Side-chain substitutions in a minibinder for a DUF3617 protein

The starting design is a 66-residue minibinder whose two helices lie against the strands and adjoining loops of its target, a DUF3617 domain-containing protein from Halomonas chromatireducens. All structures and binding effects here are computed and would need experimental confirmation.

Target sequence: MPFRSLLAATVLMLPLTAVAESPNIVPGQWQFTSTTSVEGDMPIPDQTESHQECIVQGDLDDADFQFLEVEEGCELLEHNVSADGVDYKMVCHADGGQADIDGRMDFLGERVEGSVNIQTDSPMGEMTMNTTIEGERLGDC

Starting design: QKKKKIKFSLKLFIIQLKLILKIVEKLLEDFSNDEDDEENEMIIEFLEFMAKILEKAIKVLEKHNH

Modelled complex:
């Protein structure tokens, strides 16, 4: 048997990148609308506000983050991030009081939906501020 | 290769907190214009506390959103 097999085994080293999936968000001109309500003993009316912002591809492409320490009386306790959404928990202190901030957003391509719950404990008593947020892509910037 | 999600997530969270702060500031303005109500003093103090909390939270997040 002639031993003439040249095995050019080209190993395609496909990188098994654990590709951090991009957020499920389409860049463009966005409108965010939030409605806040306050639970507690104080008669505070509900409020709604809106903001528009241009979200560019650079906002989605580059994220370098290290956030593990208390600064300015606030600490980010945890976060969970995926292509489909985010959850954050923070605790902040001021003026002898404390606020626990619990936020989430769902990334829905051309929409976002989310909420923030802020539970306060202060010399003025216990109050809870609930906010819903809705975001919608309006088009190109 | 996990970094893109964190920066954008912080941007959206900062936007969300800034909207809440804008709401708190508008409420503060509305209640501060009503001089005749002692109950407003408690509401104003709460809203000032909330504004301070939100400003701190935004500052921390902006410090780490490079």
């Amino acid at each position: 048997m002639p031993f003439r097999s040249l095995l050019a085994a080209t190993v395609l080293m496909l990188p098994l990148t654990a590709v951090a999936e991009s957020p499920n968000i389409v860049p463009g001109q966005w409108q965010f609308t939030s409605t806040t309500s306050v639970e507690g003993d104080m008669p505070i009316p509900d409020q709604t506000e809106s903001h528009q912002e241009c979200i560019v591809q650079g906002d989605l492409d580059d994220a370098d983050f290290q956030f593990l320490e208390v600064e300015e009386g606030c600490e980010l306790l945890e976060h969970n991030v995926s292509a489909d959404g985010v959850d954050y928990k923070m605790v902040c202190h001021a003026d002898g009081g404390q606020a626990d901030i619990d936020g989430r957003m769902d990334f829905l391509g051309e929409r976002v939906e989310g909420s923030v719950n802020i539970q306060t404990d202060s010399p003025m008593g216990e109050m809870t501020m609930n906010t819903t947020i809705e975001g919608e892509r309006l088009g190109d910037c | 290769q996990k970094k893109k999600k964190i920066k954008f997530s912080l941007k959206l969270f900062i936007i969300q907190l800034k909207l809440i702060l804008k709401i708190v500031e508008k409420l503060l303005e509305d209640f501060s214009n009503d001089e005749d109500d002692e109950e407003n003093e408690m509401i104003i103090e709460f809203l000032e506390f909330m504004a301070k909390i939100l400003e701190k939270a935004i500052k921390v997040l902006e410090k780490h959103n490079h």

On the binder's first helix, Phe8, Leu12, Ile15 and Leu19 cover a largely nonpolar target surface that includes Ile25, Phe32, Met105 and Phe107, while Lys11 and Lys22 pair with nearby acids. On the second helix, Phe46, Phe49 and Met50 meet a methionine-rich region of the target. Every substitution is in the binder, and each variant is compared with the parent sequence, the best design up to that point.

The Lys4Arg + Glu45Leu + His64Arg variant is predicted to bind worse and is dropped. His64 hydrogen bonds to the target's Glu71 and Gln66 backbone and rests on Phe67, whereas arginine only grazes target Asp64. Arg4 settles against target Ala63, and Leu45 keeps the contact with target Met124. The lost ties at position 64, with nothing comparable in their place, may explain the decline.

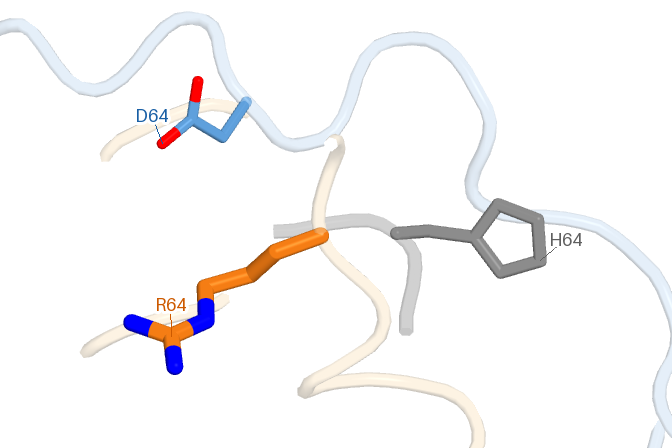
His64Arg near target Asp64, with the old binder laid onto the new pose, the old side chain gray, the new one orange and target residues blue. Dashes in these pictures mark polar contacts in a single prediction; the discussion ignores those that don't recur across predictions.

For Gln1Phe + Phe13Thr + Ile15Asn + Lys22Arg, predicted binding moves sharply downward. Position 1 stays peripheral, and Thr13 retains target Tyr88 but not Met90. Asn15 gives up isoleucine's packing on target Phe32, and Arg22 fails to preserve the salt bridge to target Glu49. A polar amide is a poor cover for an aromatic ring, so position 15 is a plausible contributor.

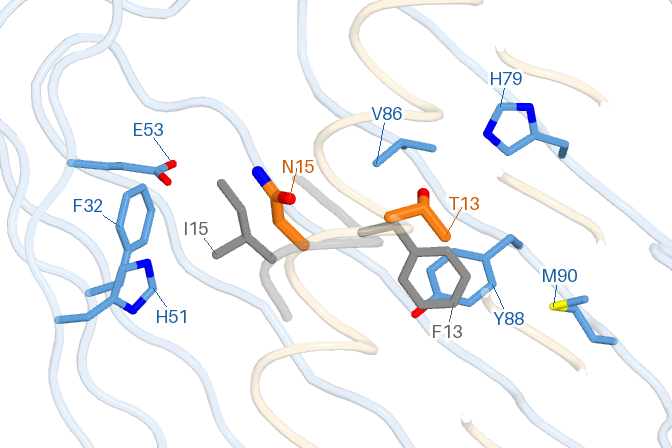
Phe13Thr and Ile15Asn with target Phe32, Glu53, Tyr88 and Met90.

As for Lys11Ile + Leu17Glu + Lys56Ala, the binder is expected to bind far worse. Isoleucine cannot form the salt bridges that Lys11 makes with target Glu53 and Asp59, and Ala56 loses a hydrogen bond to the backbone of target Glu72. Glu17 gains a hydrogen bond to target Tyr88, but trading two lysines for neutral residues while adding an acid probably suits this acidic target poorly.

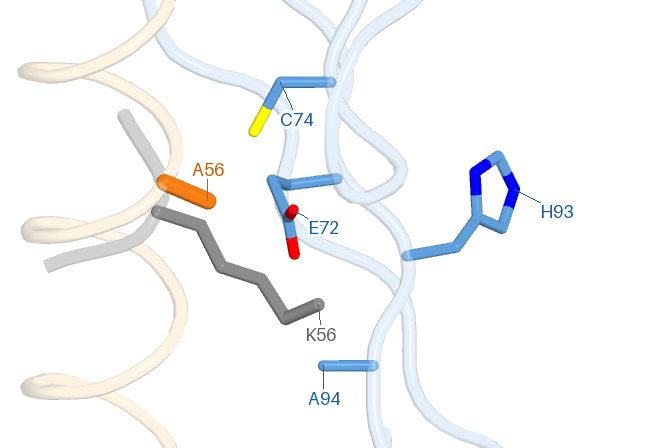
Lys56Ala beside target Glu72, Cys74, His93 and Ala94.

Following Lys4Phe + Ile15Ser + Ile20Asn, the modelled complex is less stable. Phe4 finds new packing on target Glu21, Val81 and Ser82, but Ser15 has no lasting contact. Asn20 replaces packing on target Val116 and Thr131 with a hydrogen bond to Thr131. Nonpolar contact along the helix seems to be worth more than these gains.

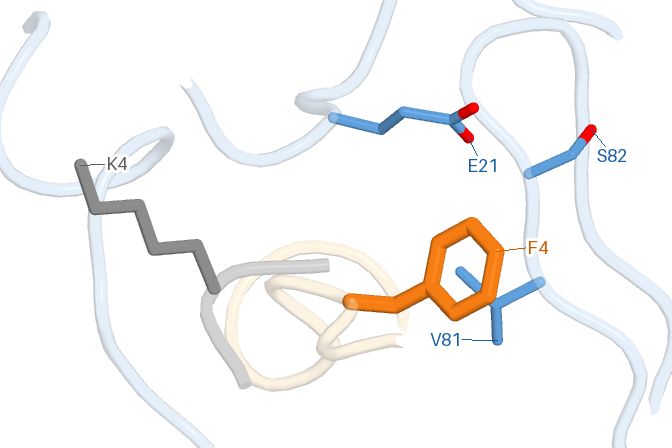
Lys4Phe with target Glu21, Val81 and Ser82, the old binder laid onto the new pose.

Relative to the parent sequence, Lys4Trp + Lys7Gln + Leu12Ala weakens the predicted interaction. Trp4 lies on target Glu21, Ser22 and Pro23, and Gln7 keeps lysine's neighbors. Alanine, however, is too short to reach target Phe32, Met105 and Phe107 as Leu12 does, and probably leaves this hydrophobic patch underfilled.

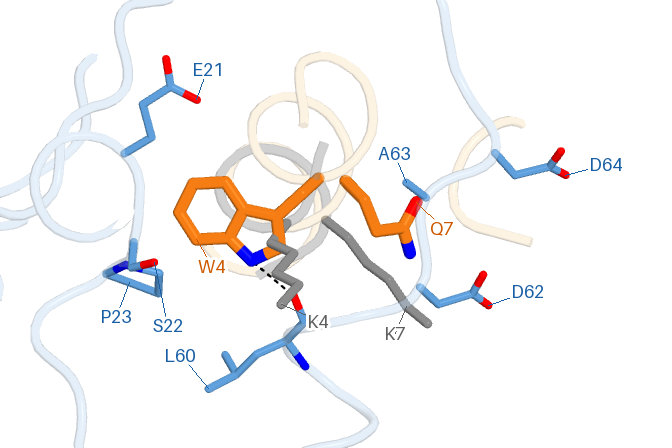
Lys4Trp and Lys7Gln with target Glu21, Ser22, Pro23, Asp62 and Ala63.

The Lys5Arg + Leu12Val + Leu61Phe variant brings no predicted gain or loss. Unlike alanine, Val12 still reaches target Phe32 and Met105. Phe61 extends from target Met90 to Leu76 and Tyr88, while position 5 moves from target Glu21 and Val81 to Gln66. Gains and losses may cancel, and the starting design remains the parent sequence.

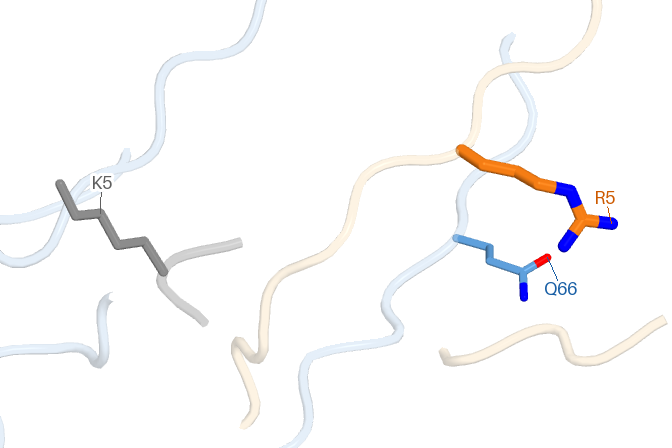
Lys5Arg beside target Gln66, with the old binder laid onto the new pose.

For Ile6Ser + Gln16Thr + His64Leu, predicted binding moves upward, and this variant becomes the parent sequence. Leu64 exchanges histidine's hydrogen bonds for hydrophobic packing on target Leu68 and Leu76, a replacement that arginine did not supply. Thr16 keeps target Met105 and Ile133 while releasing Val116, and position 6 remains marginal. Nearby, binder Ser9 gains hydrogen bonds to target His79 and Tyr88. Any of these changes could contribute.

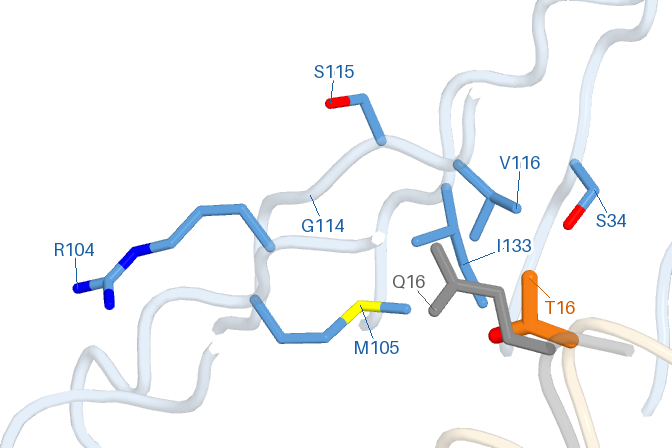
Gln16Thr among target Met105, Val116 and Ile133.

As for Lys5Met + Phe13Met + Leu27Lys + Glu55Lys, the binder is predicted to bind about as well as before, so the parent sequence stands. Met5 keeps target Phe65 and His79, whereas Met13 holds Tyr88 but loses Met90 and Ile101. Lys27 still lies on target Ile44 and Gln47 and adds hydrogen bonds to Gln47 and the Pro45 backbone, suggesting that this site accepts a polar tip. Position 55 stays clear of the target.

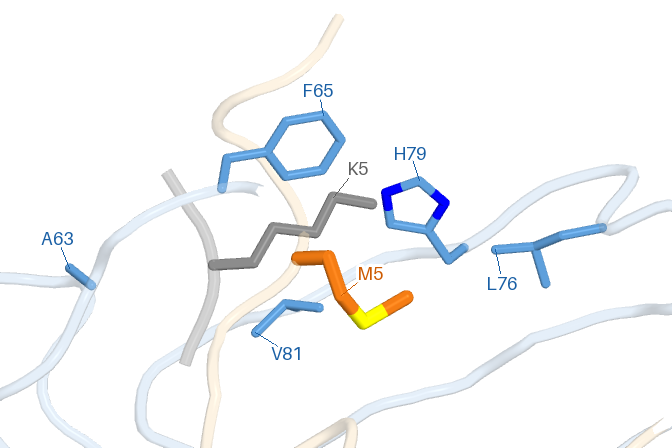
Lys5Met with target Phe65 and His79.

Following Leu10Ile + Leu12Tyr + Leu54Phe + Leu64Phe, the computed complex is much less stable. Ile10 keeps leucine's partners, Phe54 gains packing on target Ile118 and Met129, and Phe64 shifts from target Leu76 toward the loop around Phe65. Tyr12 retains target Met105 but loses Phe32. Its bulk and hydroxyl may fit badly in a nonpolar site that accommodates leucine or valine.

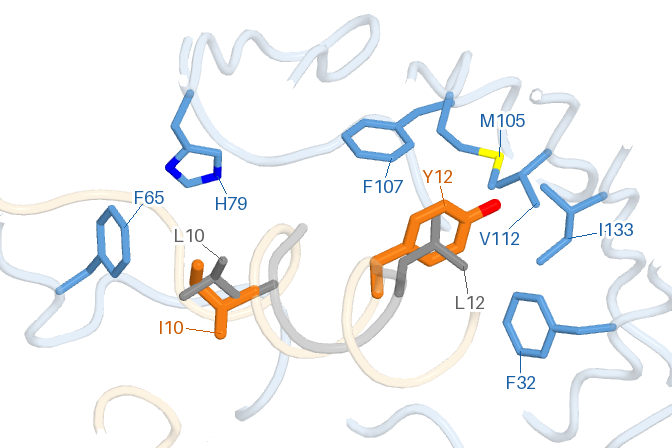
Leu12Tyr and Leu10Ile with target Phe32, Phe65, His79 and Met105.

Relative to the parent sequence, Lys3Tyr + Ile43Val + Leu64Tyr makes the predicted interaction neither stronger nor weaker. Tyr3 only brushes the target, and Val43 keeps target Met42 and Ile44 while losing Pro43. Tyr64 leaves target Leu76 and lies on Phe65, Gln66 and Leu68. A ring thus seems acceptable at position 64, which adds to the suspicion on Tyr12 in the preceding variant.

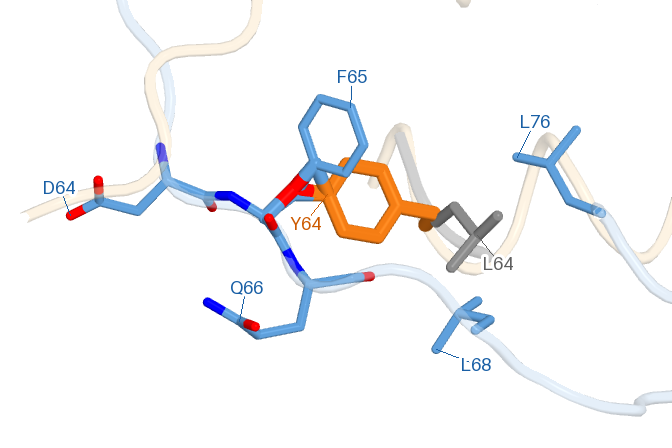
Leu64Tyr with target Phe65, Gln66, Leu68 and Leu76.

The Leu10His + Leu27Met + Lys56Arg variant is set aside, with weaker predicted binding. His10 adds hydrogen bonding to target Tyr88, Met27 loses target Pro45, and Arg56 moves its hydrogen bond from the backbone of target Glu72 to that of His93. Binder Phe13 also loses target Met90 and Ile101. Similar packing losses occur without penalty in other variants, so the contacts offer no clear explanation.

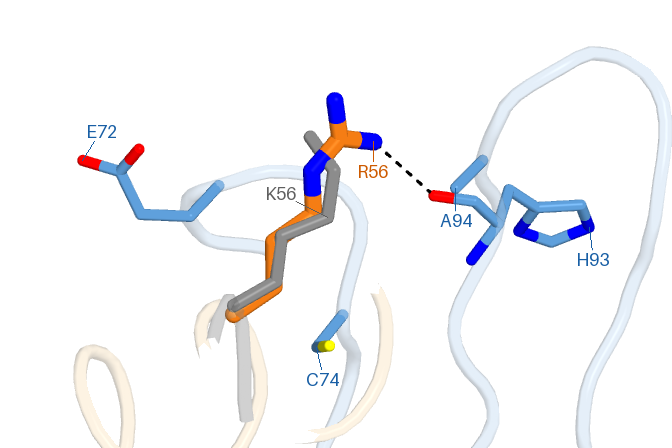
Lys56Arg with target Glu72, His93 and Ala94.

For Lys3Ser + Leu27Phe + Lys63Leu + Asn65Tyr, predicted binding stays level. Phe27 holds target Ile44 and Gln47 but not Pro45, and Leu63 gives up a salt bridge to target Glu72. Positions 3 and 65 have little or no contact before or after. The salt bridge, near the end of the helix, appears dispensable.

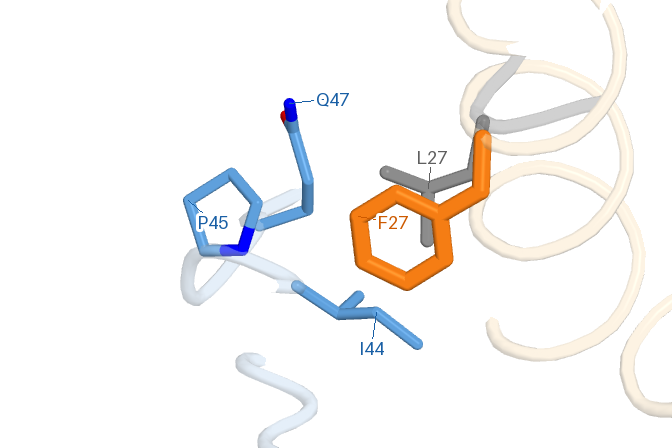
Leu27Phe beside target Ile44, Pro45 and Gln47.

As for Lys2Phe + Ser6Tyr + Lys26Tyr, expected binding is essentially unchanged. Phe2 moves from target Asp64 to Phe65 and Phe67, and Tyr6 turns a glancing contact into packing on target Asp62 and Val81. Tyr26 trades a salt bridge with target Glu49 for contact with Gln47. Extra aromatic surface at the rim brings no evident net benefit.

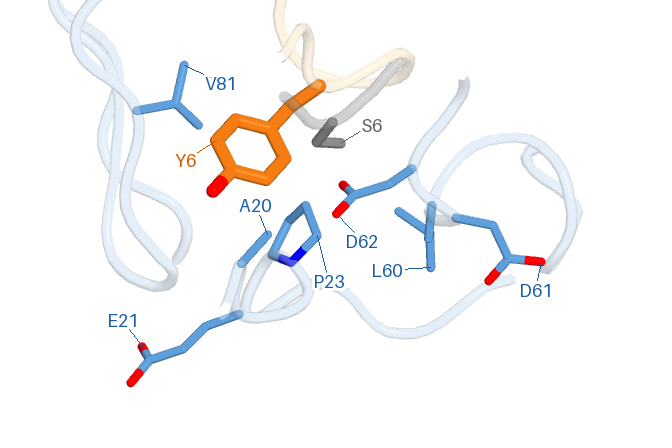
Ser6Tyr with target Asp62 and Val81.

Following Phe13Met + Phe46Tyr + Lys56Gly + Val60Leu, the modelled complex is more stable, and this variant becomes the parent sequence. Leu60 keeps target Cys74 and Met90 and, being longer than valine, reaches Glu75 and Leu76 in place of Glu72. Tyr46 preserves phenylalanine's contacts, including target Val38, Met42 and Met127. Met13 keeps target Tyr88 and exchanges Met90 and Ile101 for His79. Gly56 loses the hydrogen bond to target Glu72, suggesting that this loss was not the main problem in the Lys56Ala variant. Better filling at position 60 is a plausible but untested cause of the gain.

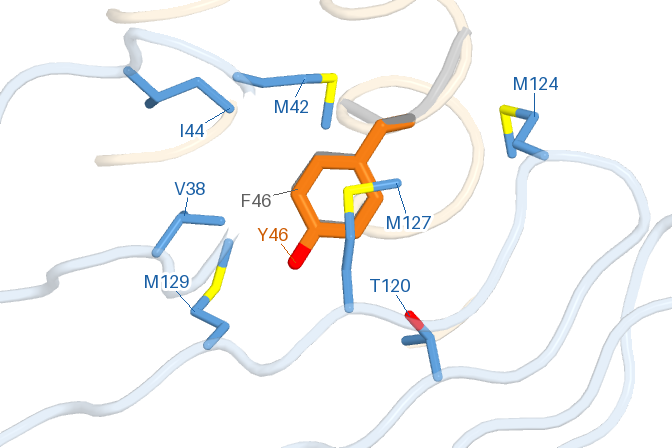
Phe46Tyr among target Val38, Met42, Ile44, Met127 and Met129.

Relative to the parent sequence, Lys7Val + Phe8Tyr + Leu60Val + Leu61Ala weakens the predicted interaction. Val7 loses a salt bridge to target Asp62. Tyr8 shifts away from target Ile25, Ile55 and Phe107 toward Asp61 and Val81, perhaps because its hydroxyl resists burial. Val60 no longer reaches target Leu76, and Ala61 loses target Met90, so hydrophobic contact thins on both helices.

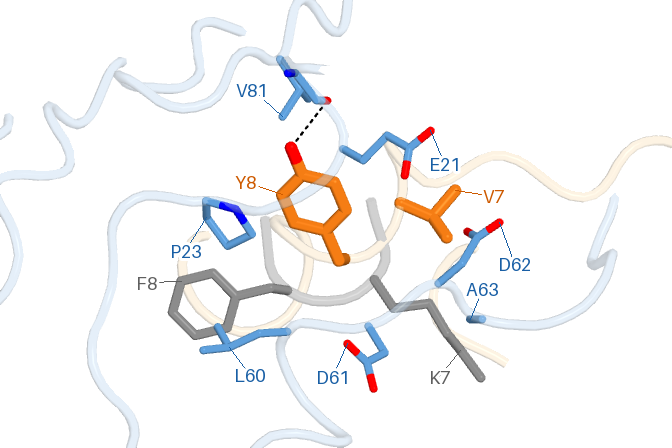
Phe8Tyr and Lys7Val with target Pro23, Leu60, Asp61, Ala63 and Val81.

The Lys7Leu + Leu12Val + Tyr46Leu + Leu60Phe variant shows no predicted gain or loss. Leu7 also loses the salt bridge to target Asp62, so that bridge seems inessential. Val12 keeps target Met105 and Phe107 but not Phe32, and Leu46 trades target Val38, Ile44 and Met129 for Met124 and Gly125. Phe60 retains leucine's partners and adds target Glu71 and Glu72, possibly offsetting the smaller side chains.

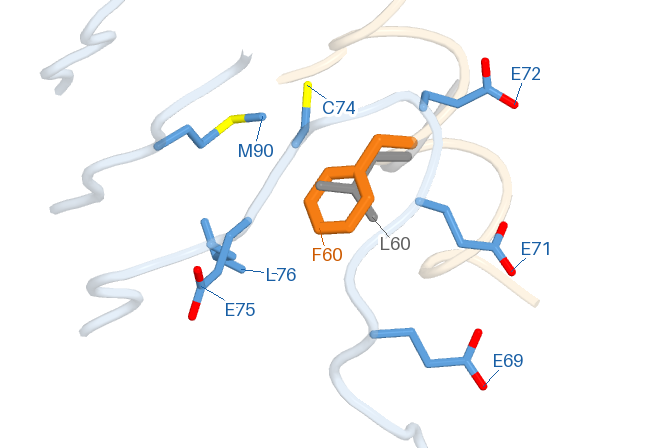
Leu60Phe with target Glu71, Glu72, Cys74, Leu76 and Met90.

For Lys5Met + Leu27Gln + Asp34Gly, predicted binding holds steady. Position 5 exchanges a backbone hydrogen bond with target Asp64 for packing on Phe65 and His79. Gln27 loses target Ile44 but keeps Gln47 and hydrogen bonds to the Pro45 backbone, again suggesting tolerance of polarity. Position 34, in the connecting loop, has no lasting contact either way.

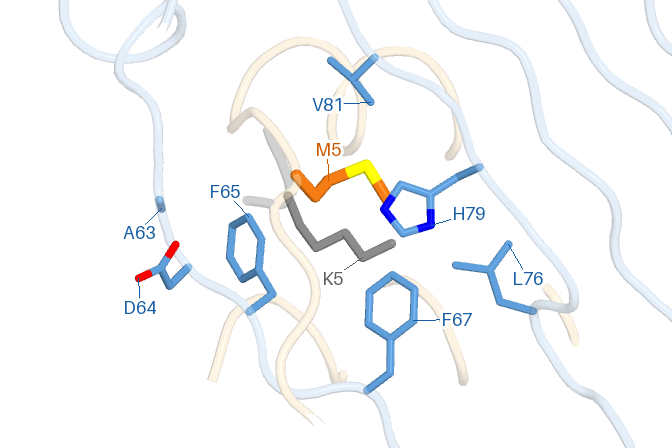
Lys5Met with target Asp64, Phe65 and His79.

The best design overall, with a confidently predicted interface, carries Ile6Ser + Gln16Thr + His64Leu together with Phe13Met + Phe46Tyr + Lys56Gly + Val60Leu.

Final design: QKKKKSKFSLKLMIITLKLILKIVEKLLEDFSNDEDDEENEMIIEYLEFMAKILEGAIKLLEKLNH

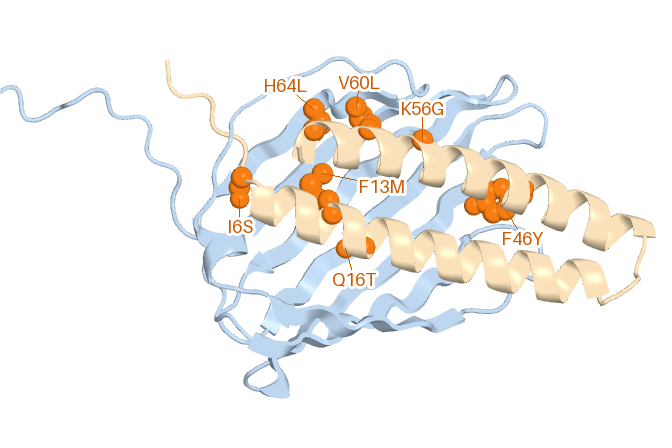
The final complex, with the target pale blue, the binder pale orange and side chains that differ from the start as orange spheres.

Because substitutions come in groups, the preferences at single positions are inferences. On the first helix, the predictions favor a continuous nonpolar face: phenylalanine at 8 against target Ile25 and Phe107, a medium aliphatic residue at 12, and Ile15, Leu19 and Ile20 over the target's strands. Lys11 and Lys22 complement target Glu53 and Glu49. On the second helix, they favor a large hydrophobic or aromatic residue at 46, alongside Phe49 and Met50, and leucines at 60, 61 and 64 covering target Leu68, Leu76 and Met90.

Positions 5 and 27 appear tolerant, and aromatics added near the N terminus show no net advantage. The changes to avoid are those that accompany weaker predicted binding: alanine or tyrosine at 12, small polar residues at 15 or 20, tyrosine at 8, smaller side chains at 60 and 61 together, and loss of Lys11 combined with added negative charge.